# Tuning a minibinder against a DjlA domain protein

The target was a co-chaperone DjlA N-terminal domain-containing protein from Pseudomonadota.

Target sequence: MYDFIDLTVHNHDLFIYHRNIDHFEKKVSDFFKFFKPDLPQTQTQENINPVEMAATVLMIEMARADFEQDDLENQTIIELLQEYFGINIDDANKLFHQAEKIADDSVSLHEFTRTLHETLDPEAKNEIIEMLWRLALVDDSLDRYEDYLVRKIADLLYVSNSIVLRIKHDLTSN

Starting binder: SSEERREELRELQDLIRAIAMREFNRYVRRARRLGEENAEKQIEKAKEKFQKLVKEFLEELEEEFEAQQ

The two are predicted to dock like this:
Amino acid sequence: MYDFIDLTVHNHDLFIYHRNIDHFEKKVSDFFKFFKPDLPQTQTQENINPVEMAATVLMIEMARADFEQDDLENQTIIELLQEYFGINIDDANKLFHQAEKIADDSVSLHEFTRTLHETLDPEAKNEIIEMLWRLALVDDSLDRYEDYLVRKIADLLYVSNSIVLRIKHDLTSN
Amino acid sequence: SSEERREELRELQDLIRAIAMREFNRYVRRARRLGEENAEKQIEKAKEKFQKLVKEFLEELEEEFEAQQ
Repeated sequence: MYDFIDLTVHNHDLFIYHRNIDHFEKKVSDFFKFFKPDLPQTQTQENINPVEMAATVLMIEMARADFEQDDLENQTIIELLQEYFGINIDDANKLFHQAEKIADDSVSLHEFTRTLHETLDPEAKNEIIEMLWRLALVDDSLDRYEDYLVRKIADLLYVSNSIVLRIKHDLTSN
Repeated sequence: SSEERREELRELQDLIRAIAMREFNRYVRRARRLGEENAEKQIEKAKEKFQKLVKEFLEELEEEFEAQQ
């Protein structure tokens, strides 16, 4: 019962958010075309998995919700990379550093969500959403931008809203 | 109800402000990384113009919500 009511309110909010936010994001994109300095394209280092890179960039985008990136969030990203991808701490740190440069060069999330969508099956997509929720919830506080961003990424990955909310609930109920 | 619609407007405006801050911060980090001599002056000029763009968008959004009344 509560999930049905939640989905109904969520779908209404998504309609409002999609129309107005898409319009705002386009204005922002057009604005920065005039202020964007020329950037050399950052090259992915050899043997870096595109899925791992995309997931890392998305987590960095969440951690940059304000002007200052928190050391707790950075350490959490590195720990999640080790846990979900099974890479050691040295490789996780290299991936994180490279992903920061790629995030600075990017103007949208679509490149990274497309990589994940084209590569991952539904269960692996759910794991990506779980990683994002764990990062957003690391200090037991969820701000509105982080919530929006996880939901936007899930929408771009075609993960249903009911699954997204179930994952969030499971993480907060323990 | 009109109170529910006003709360929806406020939530959308807050989200737009959060998105705006995120995108401007990305621009600032990129501009500082490239390190040109006048980067800070250009950031300040861009901030002024960007704040105006955001303000105008939020005002237009509010007008649209009121027109639906």

Every structure and outcome here was computed, and none was measured.

## The first helix and the target's aromatic residues

The first mutant combined E8D, A20L and Y27R. Binder E8 sat near the like-charged target D13, A20 touched target F24, and Y27 lay against target F32 and F35. Predicted binding went down. No reliable bound structure emerged, though arginine may have been a poor partner for the phenylalanines.

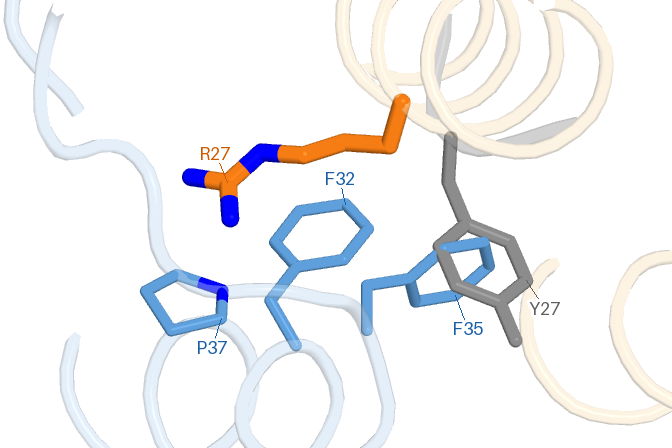
Y27R near target F32, F35 and P37, with the old side chain gray, the new one orange and target residues blue. Throughout, dashed lines are the polar contacts of just the one model drawn; only those that persist from model to model count as bonds in the text.

I19M and N25Y replaced an isoleucine resting on target I21, F24 and Y145 and an asparagine on target F67. This mutant was predicted to bind more loosely than the starting sequence, which remained the working design. Its placement was too uncertain for contacts to explain why.

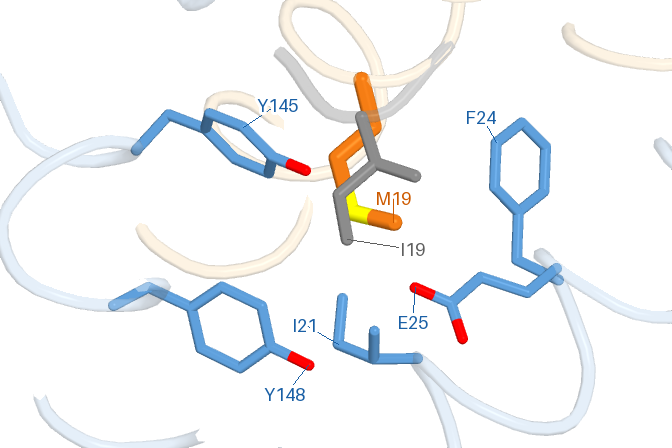
I19M among target I21, F24 and Y145.

F24M and Y27A changed two binder rings that touched target F32, with Y27 also reaching F35. With both introduced, binding was expected to stay about the same, and neither was kept. Both new residues still met target F32, although position 27 lost F35, suggesting that neither ring was essential.

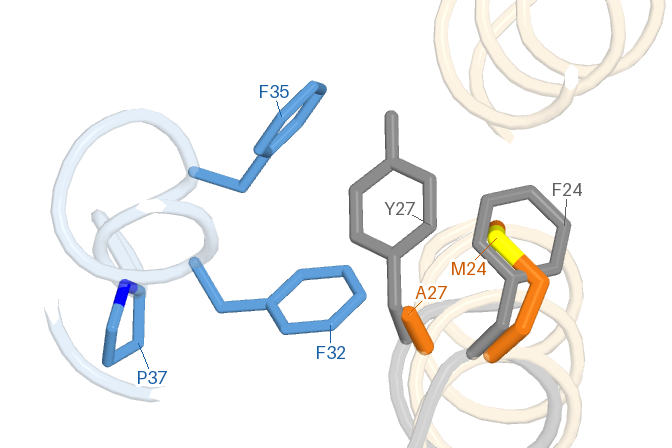
Y27A and F24M beside target F32, F35 and P37.

M21V and F24L altered the binder's contacts with target F67 and F32, respectively. Predicted binding stayed put, as did the working design. Valine held on to F67, while leucine only grazed F32, another hint that binder position 24 contributed little.

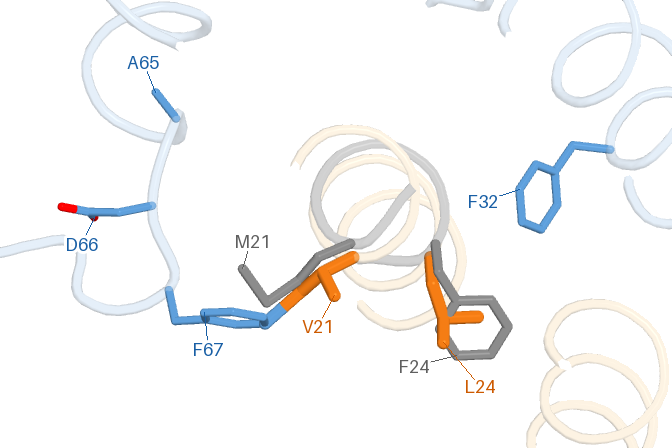
M21V and F24L with target F32 and F67.

## The contacts around target E61, R144 and Y145

E11S, R22K and F50D came together. Binder E11 touched target R144, R22 formed a salt bridge and hydrogen bond with target E61 while leaning on Y145, and F50 nestled against target V28, F31 and F32. The prediction was for a far looser binder. No dependable complex was obtained, but placing a charged aspartate in a greasy patch was a plausible cause.

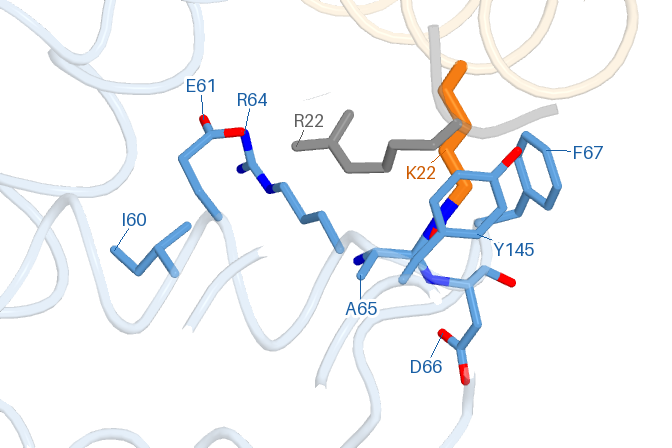
R22K near target E61, R64 and Y145.

E8Y, L15Y and A46F each added a ring. Binder E8 lay near target D13, L15 among target Y17, I21, Y145 and Y148, and A46 against target F35. With these in place, binding was expected to weaken, so they were dropped. The mutant could not be positioned with confidence; perhaps tyrosine crowded the space that leucine had filled.

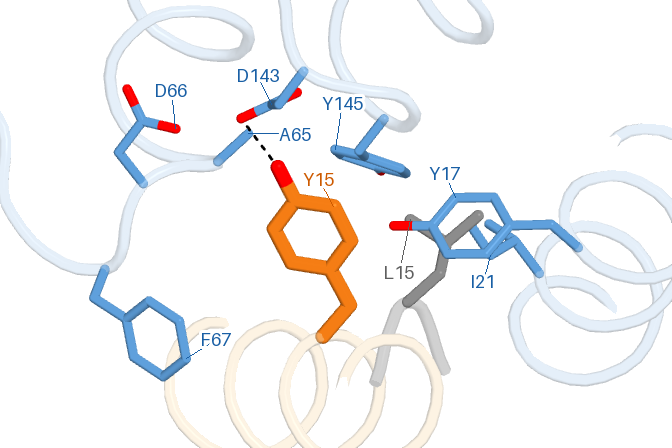
L15Y among target Y17, I21 and Y145.

R22H alone replaced the arginine that paired with target E61 and touched Y145. Predicted binding went up, and this became the working design. Histidine hydrogen-bonded to the backbone of target A65 and nestled against A65, F67 and Y145. A compact ring apparently suited this aromatic corner well enough to outweigh the lost salt bridge.

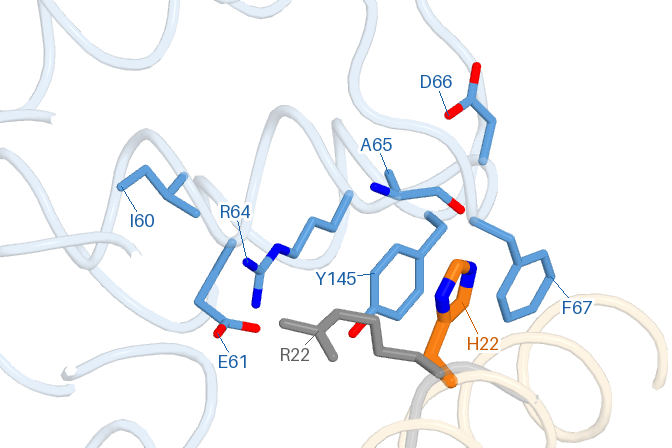
R22H with target E61, A65, F67 and Y145.

Next came E11D, A18L and R30A. Binder E11 paired with target R144, A18 touched target Y145, and R30 lay along target P37, D105 and V107. The mutant was predicted to bind more tightly, and all three were carried forward. Aspartate kept the salt bridge and hydrogen-bonded to target Y17, leucine reached target R144, and alanine merely brushed its surroundings. Binder Y27 also gained a hydrogen bond to the backbone of target F35. Leucine's extra bulk may have helped, but this mutant could not separate the contributions.

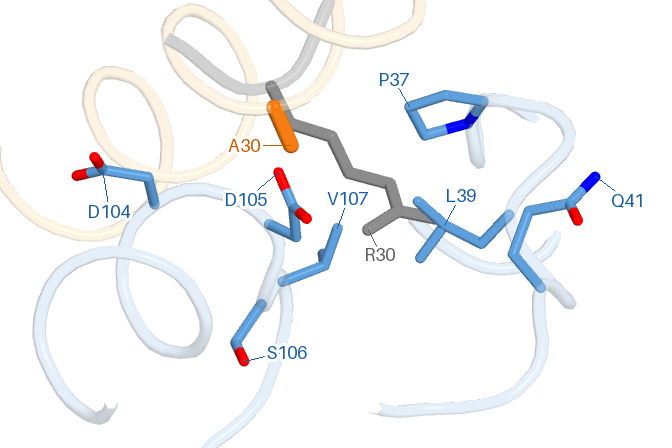
R30A near target P37, D105 and V107.

## The target surface from L14 to F32

A20W, E23L and V54Y changed two small binder residues on target F24, plus a glutamate that touched target V28 and paired with K152. Once they were introduced, binding was expected to weaken sharply. The bound arrangement was unresolved, but two large rings aimed at the same phenylalanine may have overfilled the space.

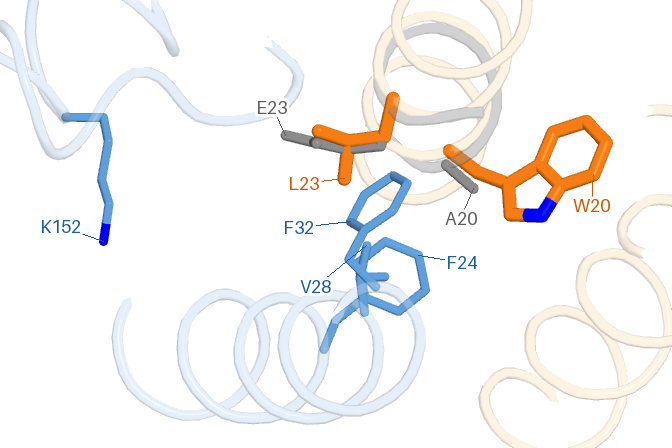
E23L and A20W with target F24, V28 and K152.

E8Q and L12A changed a glutamate whose backbone hydrogen-bonded to target Y17 and a leucine on target Y17, N20 and I21. Predicted binding rose, and both joined the working design. Glutamine hydrogen-bonded to the backbone of target L14 and I16, alanine met target F15 and Y17, and binder E64 gained a hydrogen bond to target N20. The smaller residue may have let the target loop settle differently.

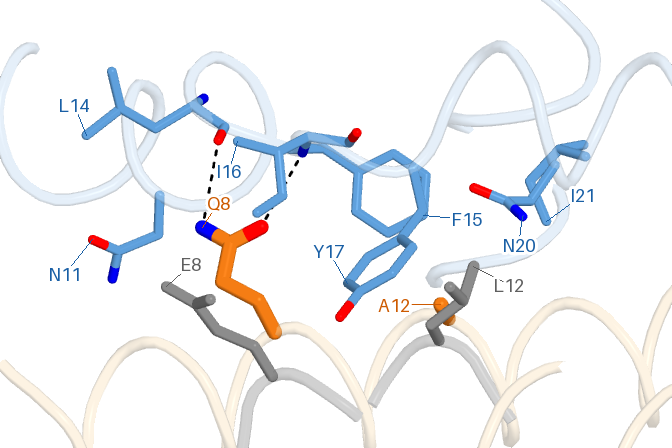
E8Q and L12A beside target L14, F15, I16 and Y17.

H22K, K49A and F50G removed the histidine at target A65, F67 and Y145, a lysine on target F31, and the phenylalanine on target V28, F31 and F32. Modelled binding was far looser than the working design's. There was no trustworthy structure to inspect, but glycine offers no side chain for packing and tends to destabilize helices. Losing histidine could also have mattered.

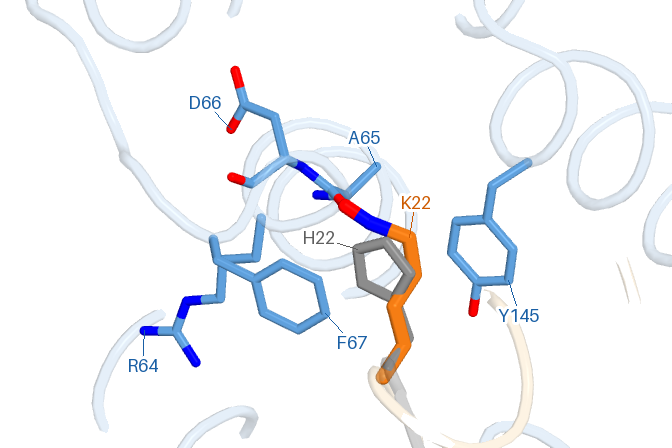
H22K near target A65, F67 and Y145.

## The middle of the first helix and its surroundings

N25L and F65V replaced an asparagine on target F67 and a phenylalanine that skimmed target Y17. With this pair, binding was expected to remain much the same, and the working design stood. Leucine retained the F67 contact and valine made no lasting contact, so little seemed to be gained or lost.

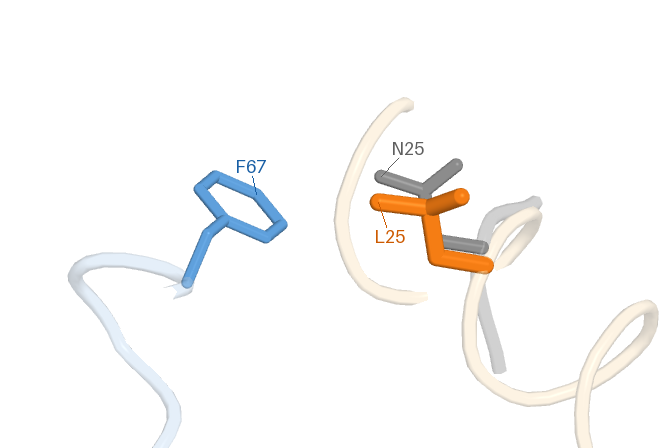
N25L beside target F67.

L18V shortened a binder side chain that by now spanned target R144 and Y145. Predicted binding fell steeply, so leucine stayed. Valine reached only Y145, and the distant hydrogen bond between binder E64 and target N20 disappeared. Leucine's reach probably mattered, and valine's branching near the backbone also suits helices less well.

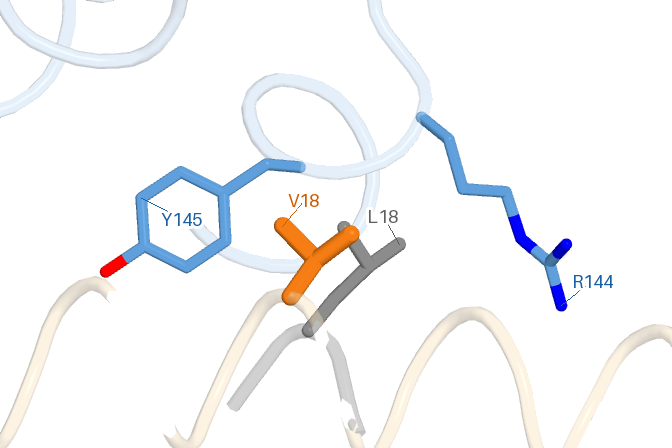
L18V with target R144 and Y145.

E23K and L53M changed residues touching target V28 and F31, respectively. The mutant was predicted to bind more loosely and was set aside. Lysine still met V28 and methionine spread across target K27, V28 and F31, but binder L15 lost target R144 and binder E64 lost target N20. Repulsion between the new lysine and target K152 was one possible cause.

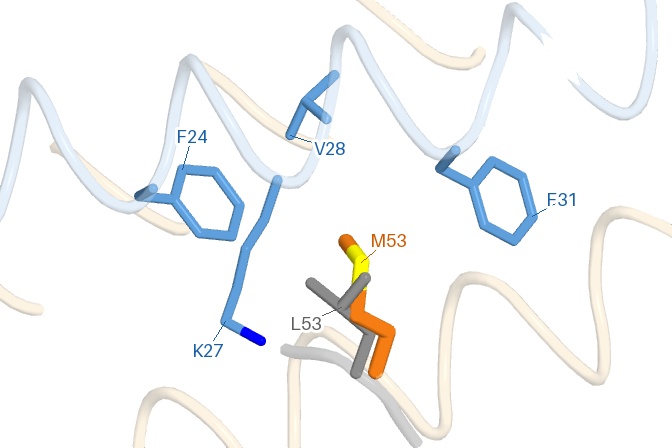
L53M near target K27, V28 and F31.

M21V and R29E replaced the methionine on target F67 and an arginine near the like-charged target R64. With both substituted, binding was expected to weaken, and neither was retained. Valine kept the F67 contact, glutamate found no steady partner, and binder R26 lost its packing against target S106. Since M21V had been tolerated in an earlier background, R29E seemed the likelier cause, despite removing an apparent repulsion.

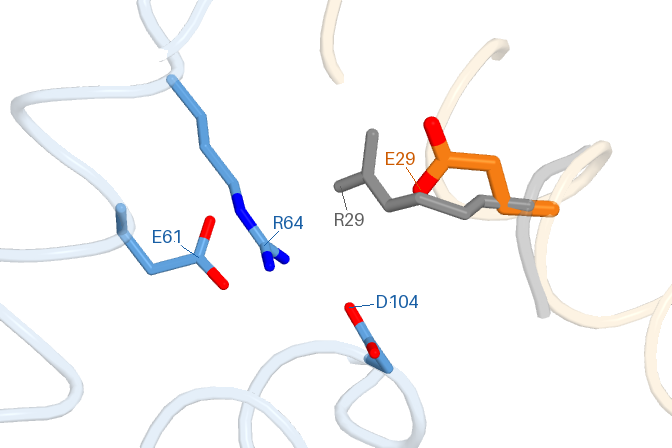
R29E with target E61, R64 and D104.

Q8E and E23S changed the glutamine bonded to the backbone of target L14 and I16 and the glutamate on target V28. Predicted binding went up, and both were kept. Each new residue only grazed the target, while binder R29 gained packing against target R64 and binder L34 against target P40. These contacts did not clearly explain the gain.

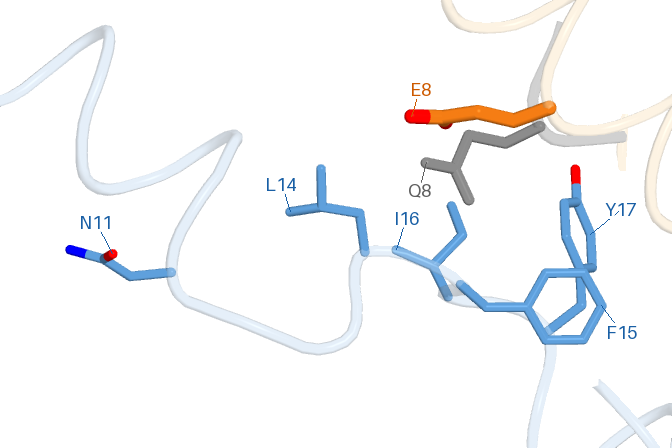
Q8E beside target L14, I16 and Y17.

## The whole interface

That last mutant was the best design, with a confidently modelled interface and far better predicted binding than the start. It carried E11D, L12A, A18L, R22H, E23S and R30A, with position 8 back at glutamate.

Final binder: SSEERREELRDAQDLIRLIAMHSFNRYVRAARRLGEENAEKQIEKAKEKFQKLVKEFLEELEEEFEAQQ

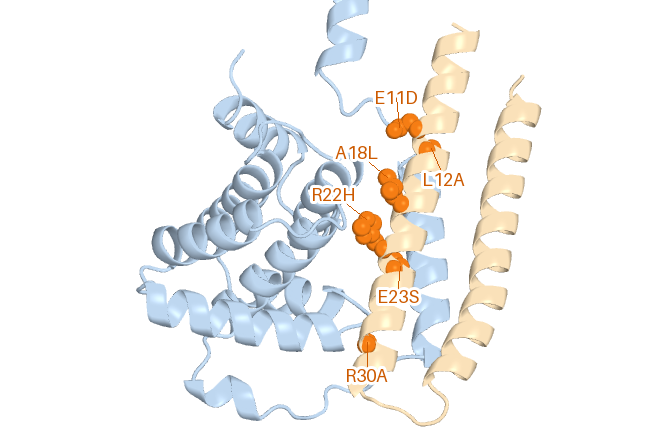
The final complex, with the target pale blue, the binder pale orange and side chains that differ from the start as orange spheres.

The predictions favored a binder whose first helix laid medium-sized hydrophobic residues (L15, I16, L18 and I19) across target I21, F24, R144, Y145 and Y148. Single substitutions gave the clearest evidence: leucine over valine at binder position 18, and histidine over arginine at 22. On the second helix, the aromatic F50 covered target V28, F31 and F32, and both mutants lacking it fared far worse, though both also put lysine at 22.

Grouped substitutions more tentatively favored aspartate at binder position 11, facing target R144, and small residues at 12, 23 and 30. Binder positions 24, 25 and 27 tolerated the nonpolar replacements tried. With the same caution, the predictions argued against bulky rings at binder positions 15, 20 and 54, positive charge at 23 or 27, and negative charge at 29 or 50.